Fitting a minibinder to an LXG domain-containing protein

The site on this LXG domain-containing protein from Pediococcus argentinicus posed a mixed chemical problem. Its helices presented greasy patches beside acidic and uncharged polar side chains, so a binder had to cover hydrocarbon without stranding polar groups.

Target sequence: MRTNNIQKYANSITTVTDIVEKTGDQVDPFFQQLKEALKNNKVSELGTDKLSEIKDHFQIATDAYRKCEDIIQKAQAPVQLIGKHRQFQSAFKNYTSACQDMVDAVDPEKQTVNEQKFNQSEADQEQDMEKVTSALTRIMNMLL

The starting binder had 63 residues, with a loop and two helices facing the site: MEERRRRRFFFGFNDDEVRALAAAVRALQFFLEVRENSDDGDEDEIRRLRSRIQELLDEIESQ

Predicted starting complex, target first:
């Protein structure tokens, strides 16, 4: 019973990383499609319907990450991990916010992408996921 | 210039690093179960599991 809290914490983290892995697999084709169009300056050629589909899938992924935020917030971190757990939580929240910025950068009705916002989202996602990974690997080392 | 481009985490997907992280967390979950339920005779198994998880973490950090 006493170590049940550590096991519950590990289960919460596993749920989060499983969701991130599966969500990434599901959204990737839509991201690659938009990224290619941006590289070739052909976003308007995708058309309103395709851009709406891409934006919807970006939103589905971002919503999945918001559910992960709730899981992380409710996870009962062991006392010696509270500092690193808060770093993990903060980085994941920032990552999710960056993902929402990419959703918001896509305008299907105008057939445009706010490229400055898209590019900033890319940079923020990369930076924030590096922080997520760093905090999580530290947590895992502390549990070994 | 910065030739180690870190453009791998757009929406946290399609990256071998994310898959390795998920695998490492699952292995840690199993390790914690073994450690909790072990007796003195399981020290070699616990050490081997810990070493495998450390190898996964080292691989993640090297990327």
């Amino acid at each position: 019973m006493r170590t049940n809290n550590i096991q519950k914490y590990a289960n919460s983290i596993t749920t989060v990383t499983d969701i991130v892995e599966k969500t990434g697999d599901q959204v990737d084709p839509f991201f690659q499609q938009l990224k290619e169009a941006l590289k070739n300056n052909k976003v308007s050629e995708l058309g309103t319907d395709k851009l709406s589909e891409i934006k919807d899938h970006f939103q589905i992924a971002t919503d999945a990450y918001r559910k992960c935020e709730d899981i992380i917030q409710k996870a009962q971190a062991p006392v010696q991990l509270i500092g690193k757990h808060r770093q993990f939580q903060s980085a994941f929240k920032n990552y999710t916010s960056a993902c929402q910025d990419m959703v918001d950068a896509v305008d299907p009705e105008k057939q445009t992408v706010n490229e400055q916002k898209f590019n900033q989202s890319e940079a923020d996602q990369e930076q924030d996921m590096e922080k997520v990974t760093s905090a999580l690997t530290r947590i895992m080392n502390m549990l070994l | 210039m910065e030739e180690r481009r870190r453009r791998r985490f757009f929406f946290g997907f399609n990256d071998d690093e994310v898959r390795a992280l998920a695998a490492a967390v699952r292995a840690l979950q199993f390790f914690l179960e073994v450690r909790e339920n072990s007796d003195d005779g399981d020290e070699d198994e616990i050490r081997r599991l810990r070493s495998r998880i450390q190898e996964l973490l080292d691989e993640i950090e090297s990327q």

All structures and outcomes were computed, with each change judged from a predicted interface rather than measured. Each step was built on the best design so far, called the incumbent, and compared with it.

Step 1. F9G with D15R seemed to enhance predicted affinity. In the binder's loop, glycine gave up F9's packing on target M129, while binder F10 moved from target F31 and E122 to Y65 and Y95. On helix 1, D15 had made no lasting contact, whereas arginine formed salt bridges with target D25 and D28. Reversing a negative charge near acids plausibly helped, though neither change was tested alone. Both were carried forward.

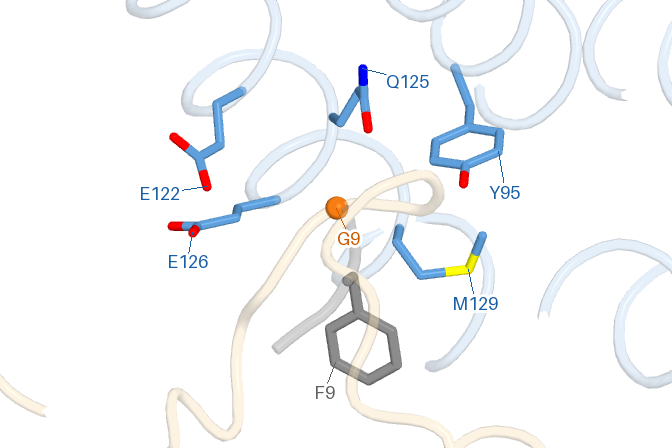
F9G near target Y95, E122, Q125, E126 and M129, with the old side chain gray, the new one orange and target residues blue. The close-ups each come from a single predicted structure, whose polar contacts are dashed; a bond that most other predictions lack is treated as absent in the text.

Step 2. The F10N and E33T variant was predicted to bind about the same. Asparagine lost the loop phenylalanine's packing on target V20, Y65 and Y95 but kept a backbone hydrogen bond to Y95. Binder residue 33, which had only grazed target Q7, now hydrogen-bonded to it. The incumbent stayed.

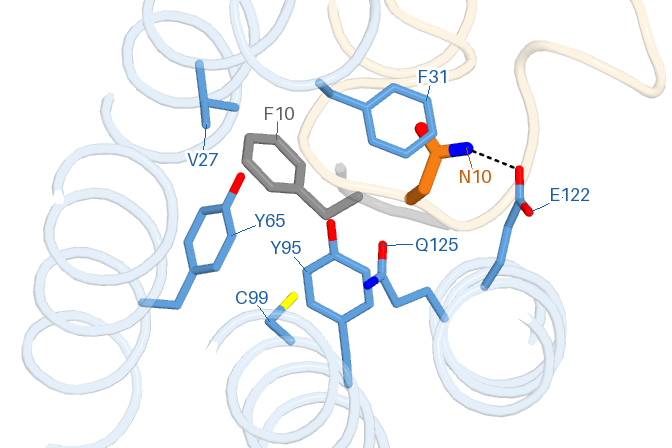
F10N with target F31, Y65, Y95 and Q125.

Step 3. With F13E and I53W, the modelled grip loosened sharply. Loop residue F13 had rested on target M129; glutamate instead put a negative charge near target E122. On helix 2, tryptophan kept isoleucine's contact with target L144 and added M140, while binder F10 left Y65 and Y95. Repulsion, excess bulk or both could have been responsible. The pair was discarded.

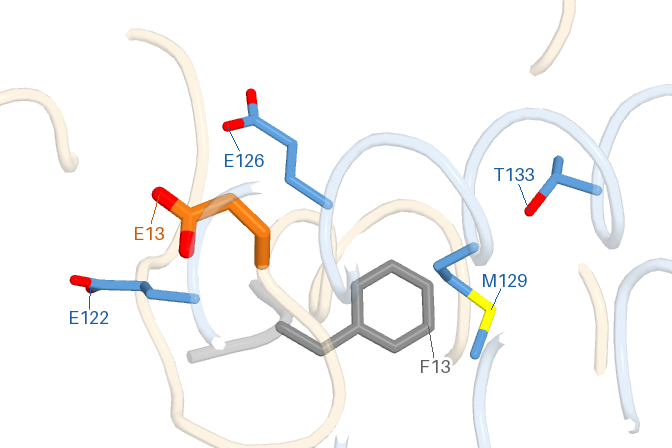
F13E with target E122, E126, M129 and T133.

Step 4. F13I with V18I yielded a binder expected to hold about as firmly as the incumbent. Isoleucine 13 left target M129 and only brushed G24, Y65 and Y95, suggesting that the old ring contributed little. On helix 1, residue 18 shifted from target E21 to V20. Neither change was kept.

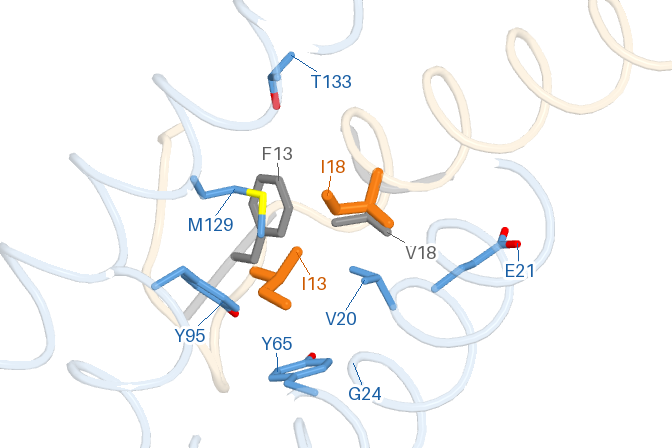
V18I and F13I with target V20, E21, G24, Y65, Y95 and M129.

Step 5. R19E with L28F appeared to leave computed affinity intact. On helix 1, glutamate forfeited a salt bridge to target D25 and sat near the like-charged E21. Phenylalanine preserved leucine's packing on target M140, L143 and L144 and also reached A10. A gain might have offset a loss, or both effects were small. The incumbent remained.

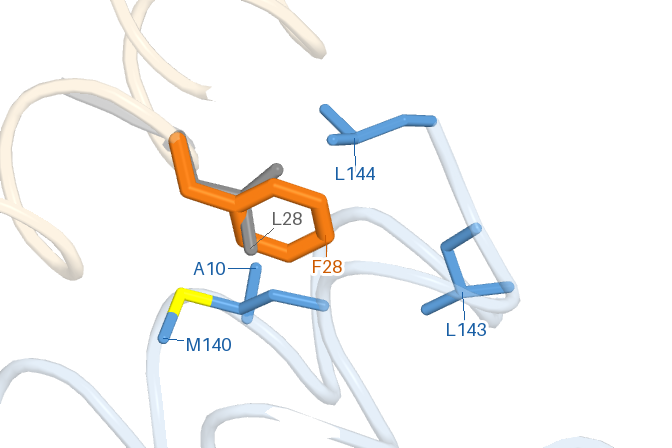
L28F with target A10, M140, L143 and L144.

Step 6. The V25S and I53V variant bound better in the prediction. On helix 1, V25 had packed on target I13, T14 and M140. Serine instead lay against T14 and T17 and hydrogen-bonded to T14, a natural partner for a small hydroxyl side chain. Valine 53 still touched target L144. Elsewhere, binder E17 gained a hydrogen bond to target T133, while binder R35 lost its bonds to the target's terminal backbone. The credit could not be divided, and both changes entered the incumbent.

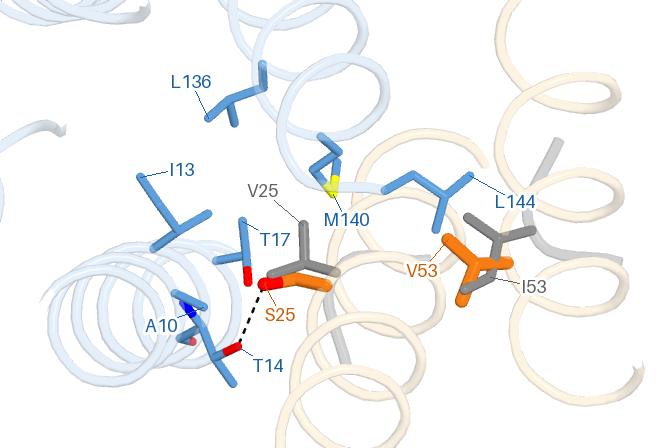
V25S and I53V with target I13, T14, T17, M140 and L144.

Step 7. Under R4S and F11A, the predicted grip neither tightened nor loosened. Loop residue 4 had no stable contact in either form. F11 had nestled among target V27, F58, A61, Y65, C99 and M102, whereas alanine made only backbone hydrogen bonds, to Y95 and Q125. The contacts did not explain why losing so much packing cost so little. Both changes were dropped.

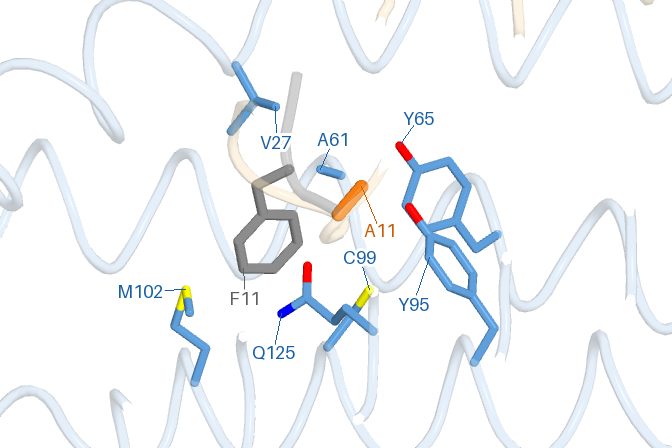
F11A with target V27, A61, Y65, Y95, C99, M102 and Q125.

Step 8. R4S with Q29A gave a modelled hold comparable to the incumbent's. Residue 4 again stayed clear of the target. On helix 1, alanine lost glutamine's hydrogen bonds to target N11 and T14, while backbone bonds to Q7 appeared. Exposed hydrogen bonds compete with water, which may have made the old ones expendable. Nothing was carried forward.

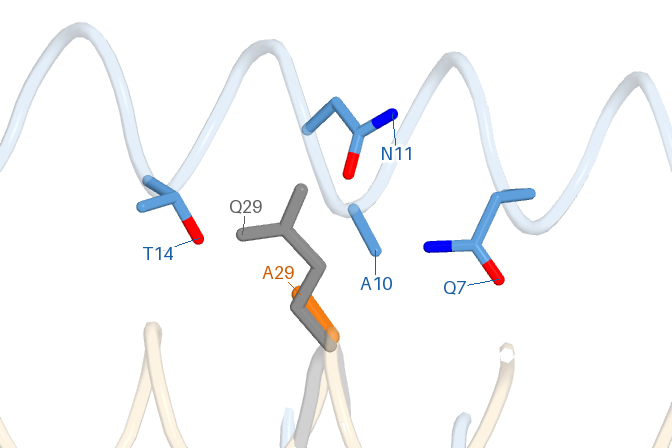
Q29A with target Q7, A10, N11 and T14.

Step 9. L21K with V53Y seemed to diminish predicted affinity greatly. On helix 1, lysine retained leucine's contacts with target T133 and L136 and added a hydrogen bond to T137. Tyrosine still packed on target L144, though binder L57 lost T137. The contacts offered no clear cause. Partly burying a charge may have hurt, as may a large ring at 53, echoing step 3. The pair was set aside.

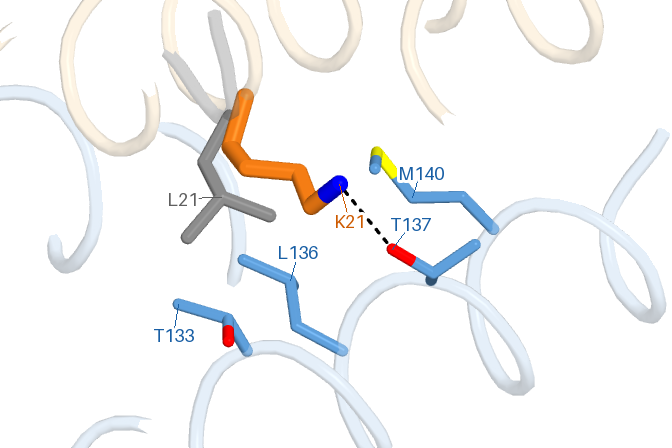
L21K with target T133, L136, T137 and M140.

Step 10. For the M1L and V18I variant, computed binding was about the same. The binder's first residue made no steady contact either way, and isoleucine 18 covered target V20 and E21 just as valine had. The extra carbon apparently bought nothing, so the incumbent stood.

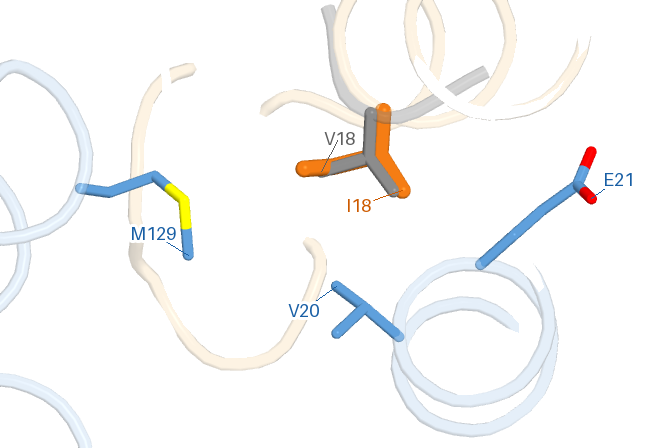
V18I with target V20, E21 and M129.

Step 11. The expected grip of the R15N and R26K variant was essentially unchanged. Asparagine gave up the salt bridges to target D25 and D28. Lysine, also on helix 1, kept the bridge to target D18 but lost E21. This suggested that any benefit of D15R owed something to simply removing the acid. Neither change was adopted.

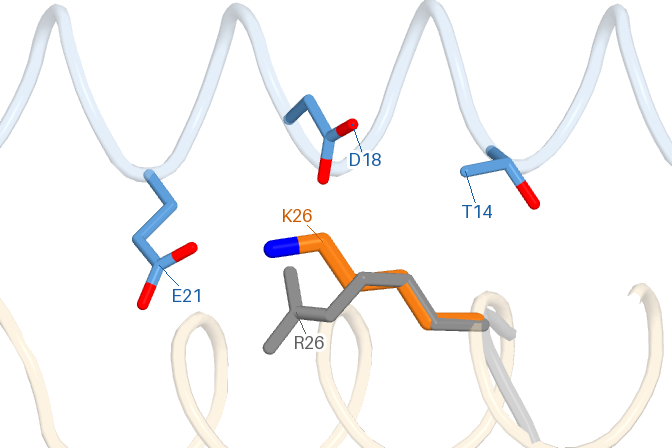
R26K with target T14, D18 and E21.

Step 12. F10Y with L21H produced a binder predicted to hold about as well as the incumbent. The loop ring moved from target F31 to E126. Histidine kept leucine's packing on target T133 and L136, added M140, and hydrogen-bonded to T137 and the T133 backbone. Position 21 thus appeared to accept a polar, mostly uncharged ring. The incumbent was retained.

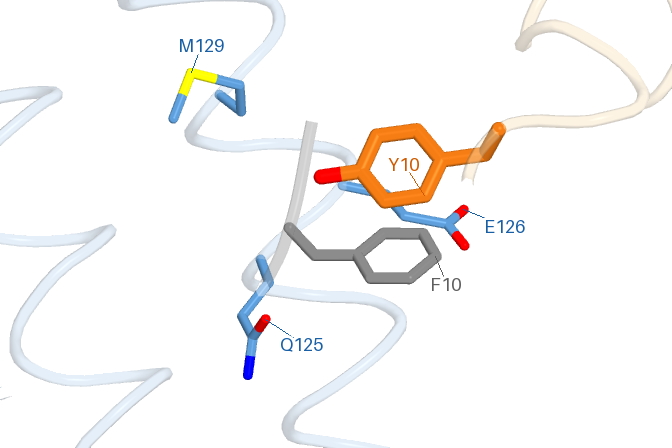
F10Y with target Q125, E126 and M129, the old binder overlaid on the new pose.

Step 13. R15Y with L28P appeared to cut modelled affinity severely. R15 had paired with target D25 and D28, and L28 had covered M140, L143 and L144, but the variant could not be placed reliably. Proline, which disrupts a helix's backbone hydrogen bonding, was the likelier culprit, since losing R15 had been tolerated in step 11. Both changes were rejected.

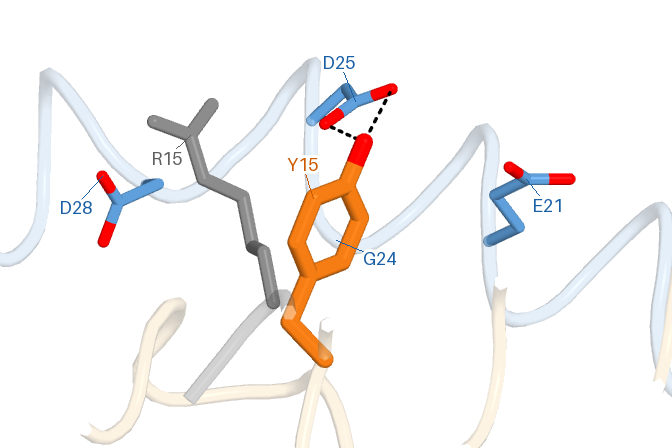
R15Y with target E21, G24, D25 and D28.

Step 14. The F11A and E36A variant was computed to bind much as before. Alanine 11 again lost the hydrophobic pocket, this time merely skimming target F31, E122, Q125 and E126. Binder residue 36 traded target R2 and Q7 for T3. The tolerance pointed to the helices as the main support, and the incumbent stayed.

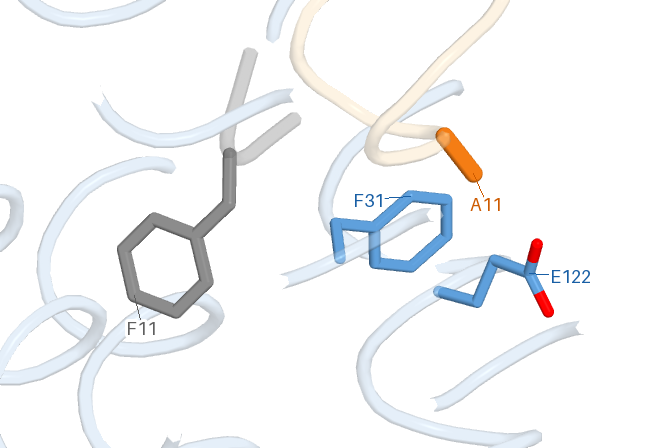
F11A with target F31 and E122, the old binder overlaid on the new pose.

Step 15. With R8K and R26H, the predicted grip held level. Loop residue 8 only grazed target E126 in both forms. Histidine replaced salt bridges to target D18 and E21 with a hydrogen bond to D18 and packing on T14 and D18. Binder R5 gained a bridge to target E130, possibly compensating. Neither change was kept.

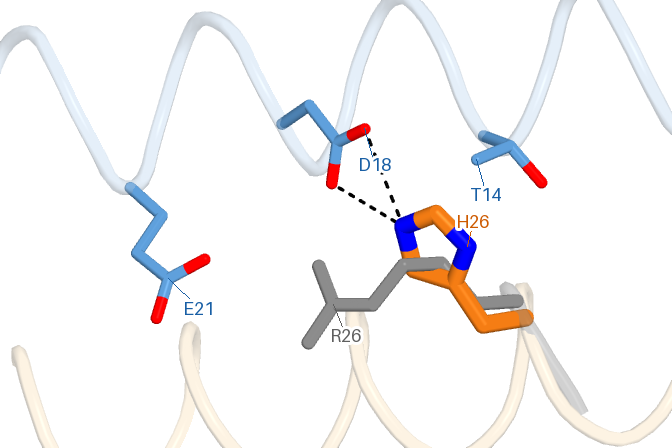
R26H with target T14, D18 and E21.

Step 16. F13V with R19G yielded an expected hold similar to the incumbent's. Valine touched target G24, where F13 had by then no stable partner. Glycine lost arginine's bridge to target D25 and most of its contact with E21, again suggesting that R19 was dispensable. The incumbent remained.

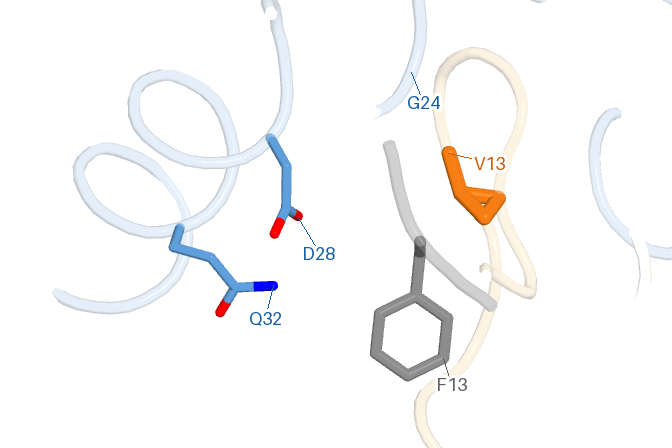
F13V with target G24, D28 and Q32.

The best design was that of step 6, carrying F9G, D15R, V25S and I53V. Its modelled interface was confident, and it was predicted to bind far better than the start.

Final sequence: MEERRRRRGFFGFNRDEVRALAAASRALQFFLEVRENSDDGDEDEIRRLRSRVQELLDEIESQ

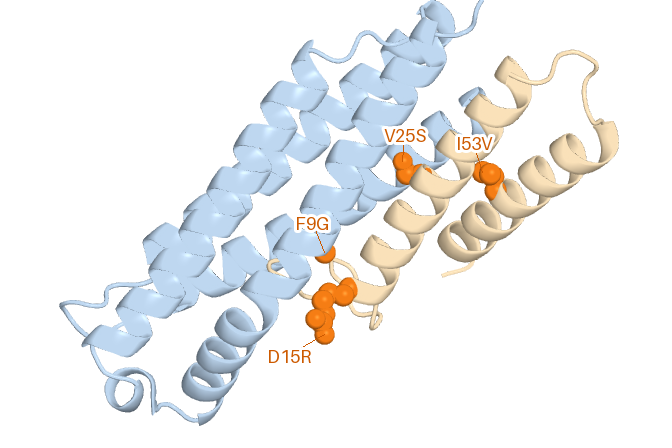
The final complex, target pale blue and binder pale orange, with side chains that differ from the start as orange spheres.

The predictions favored a binder whose helices covered the target's L136, M140, L143 and L144 with hydrophobic side chains, here L21, A24, L28, F31, V53 and L57. They also favored a small hydroxyl at binder position 25 facing target T14, together with a compact aliphatic residue at 53. Basic residues at binder positions 15, 19 and 26 complemented the target's D18, E21, D25 and D28, although each proved replaceable, as did the pocket-filling F11. The changes to avoid, each seen only as part of a pair, were large aromatics at 53, glutamate at 13, lysine at 21 and proline at 28, the last alongside tyrosine at 15.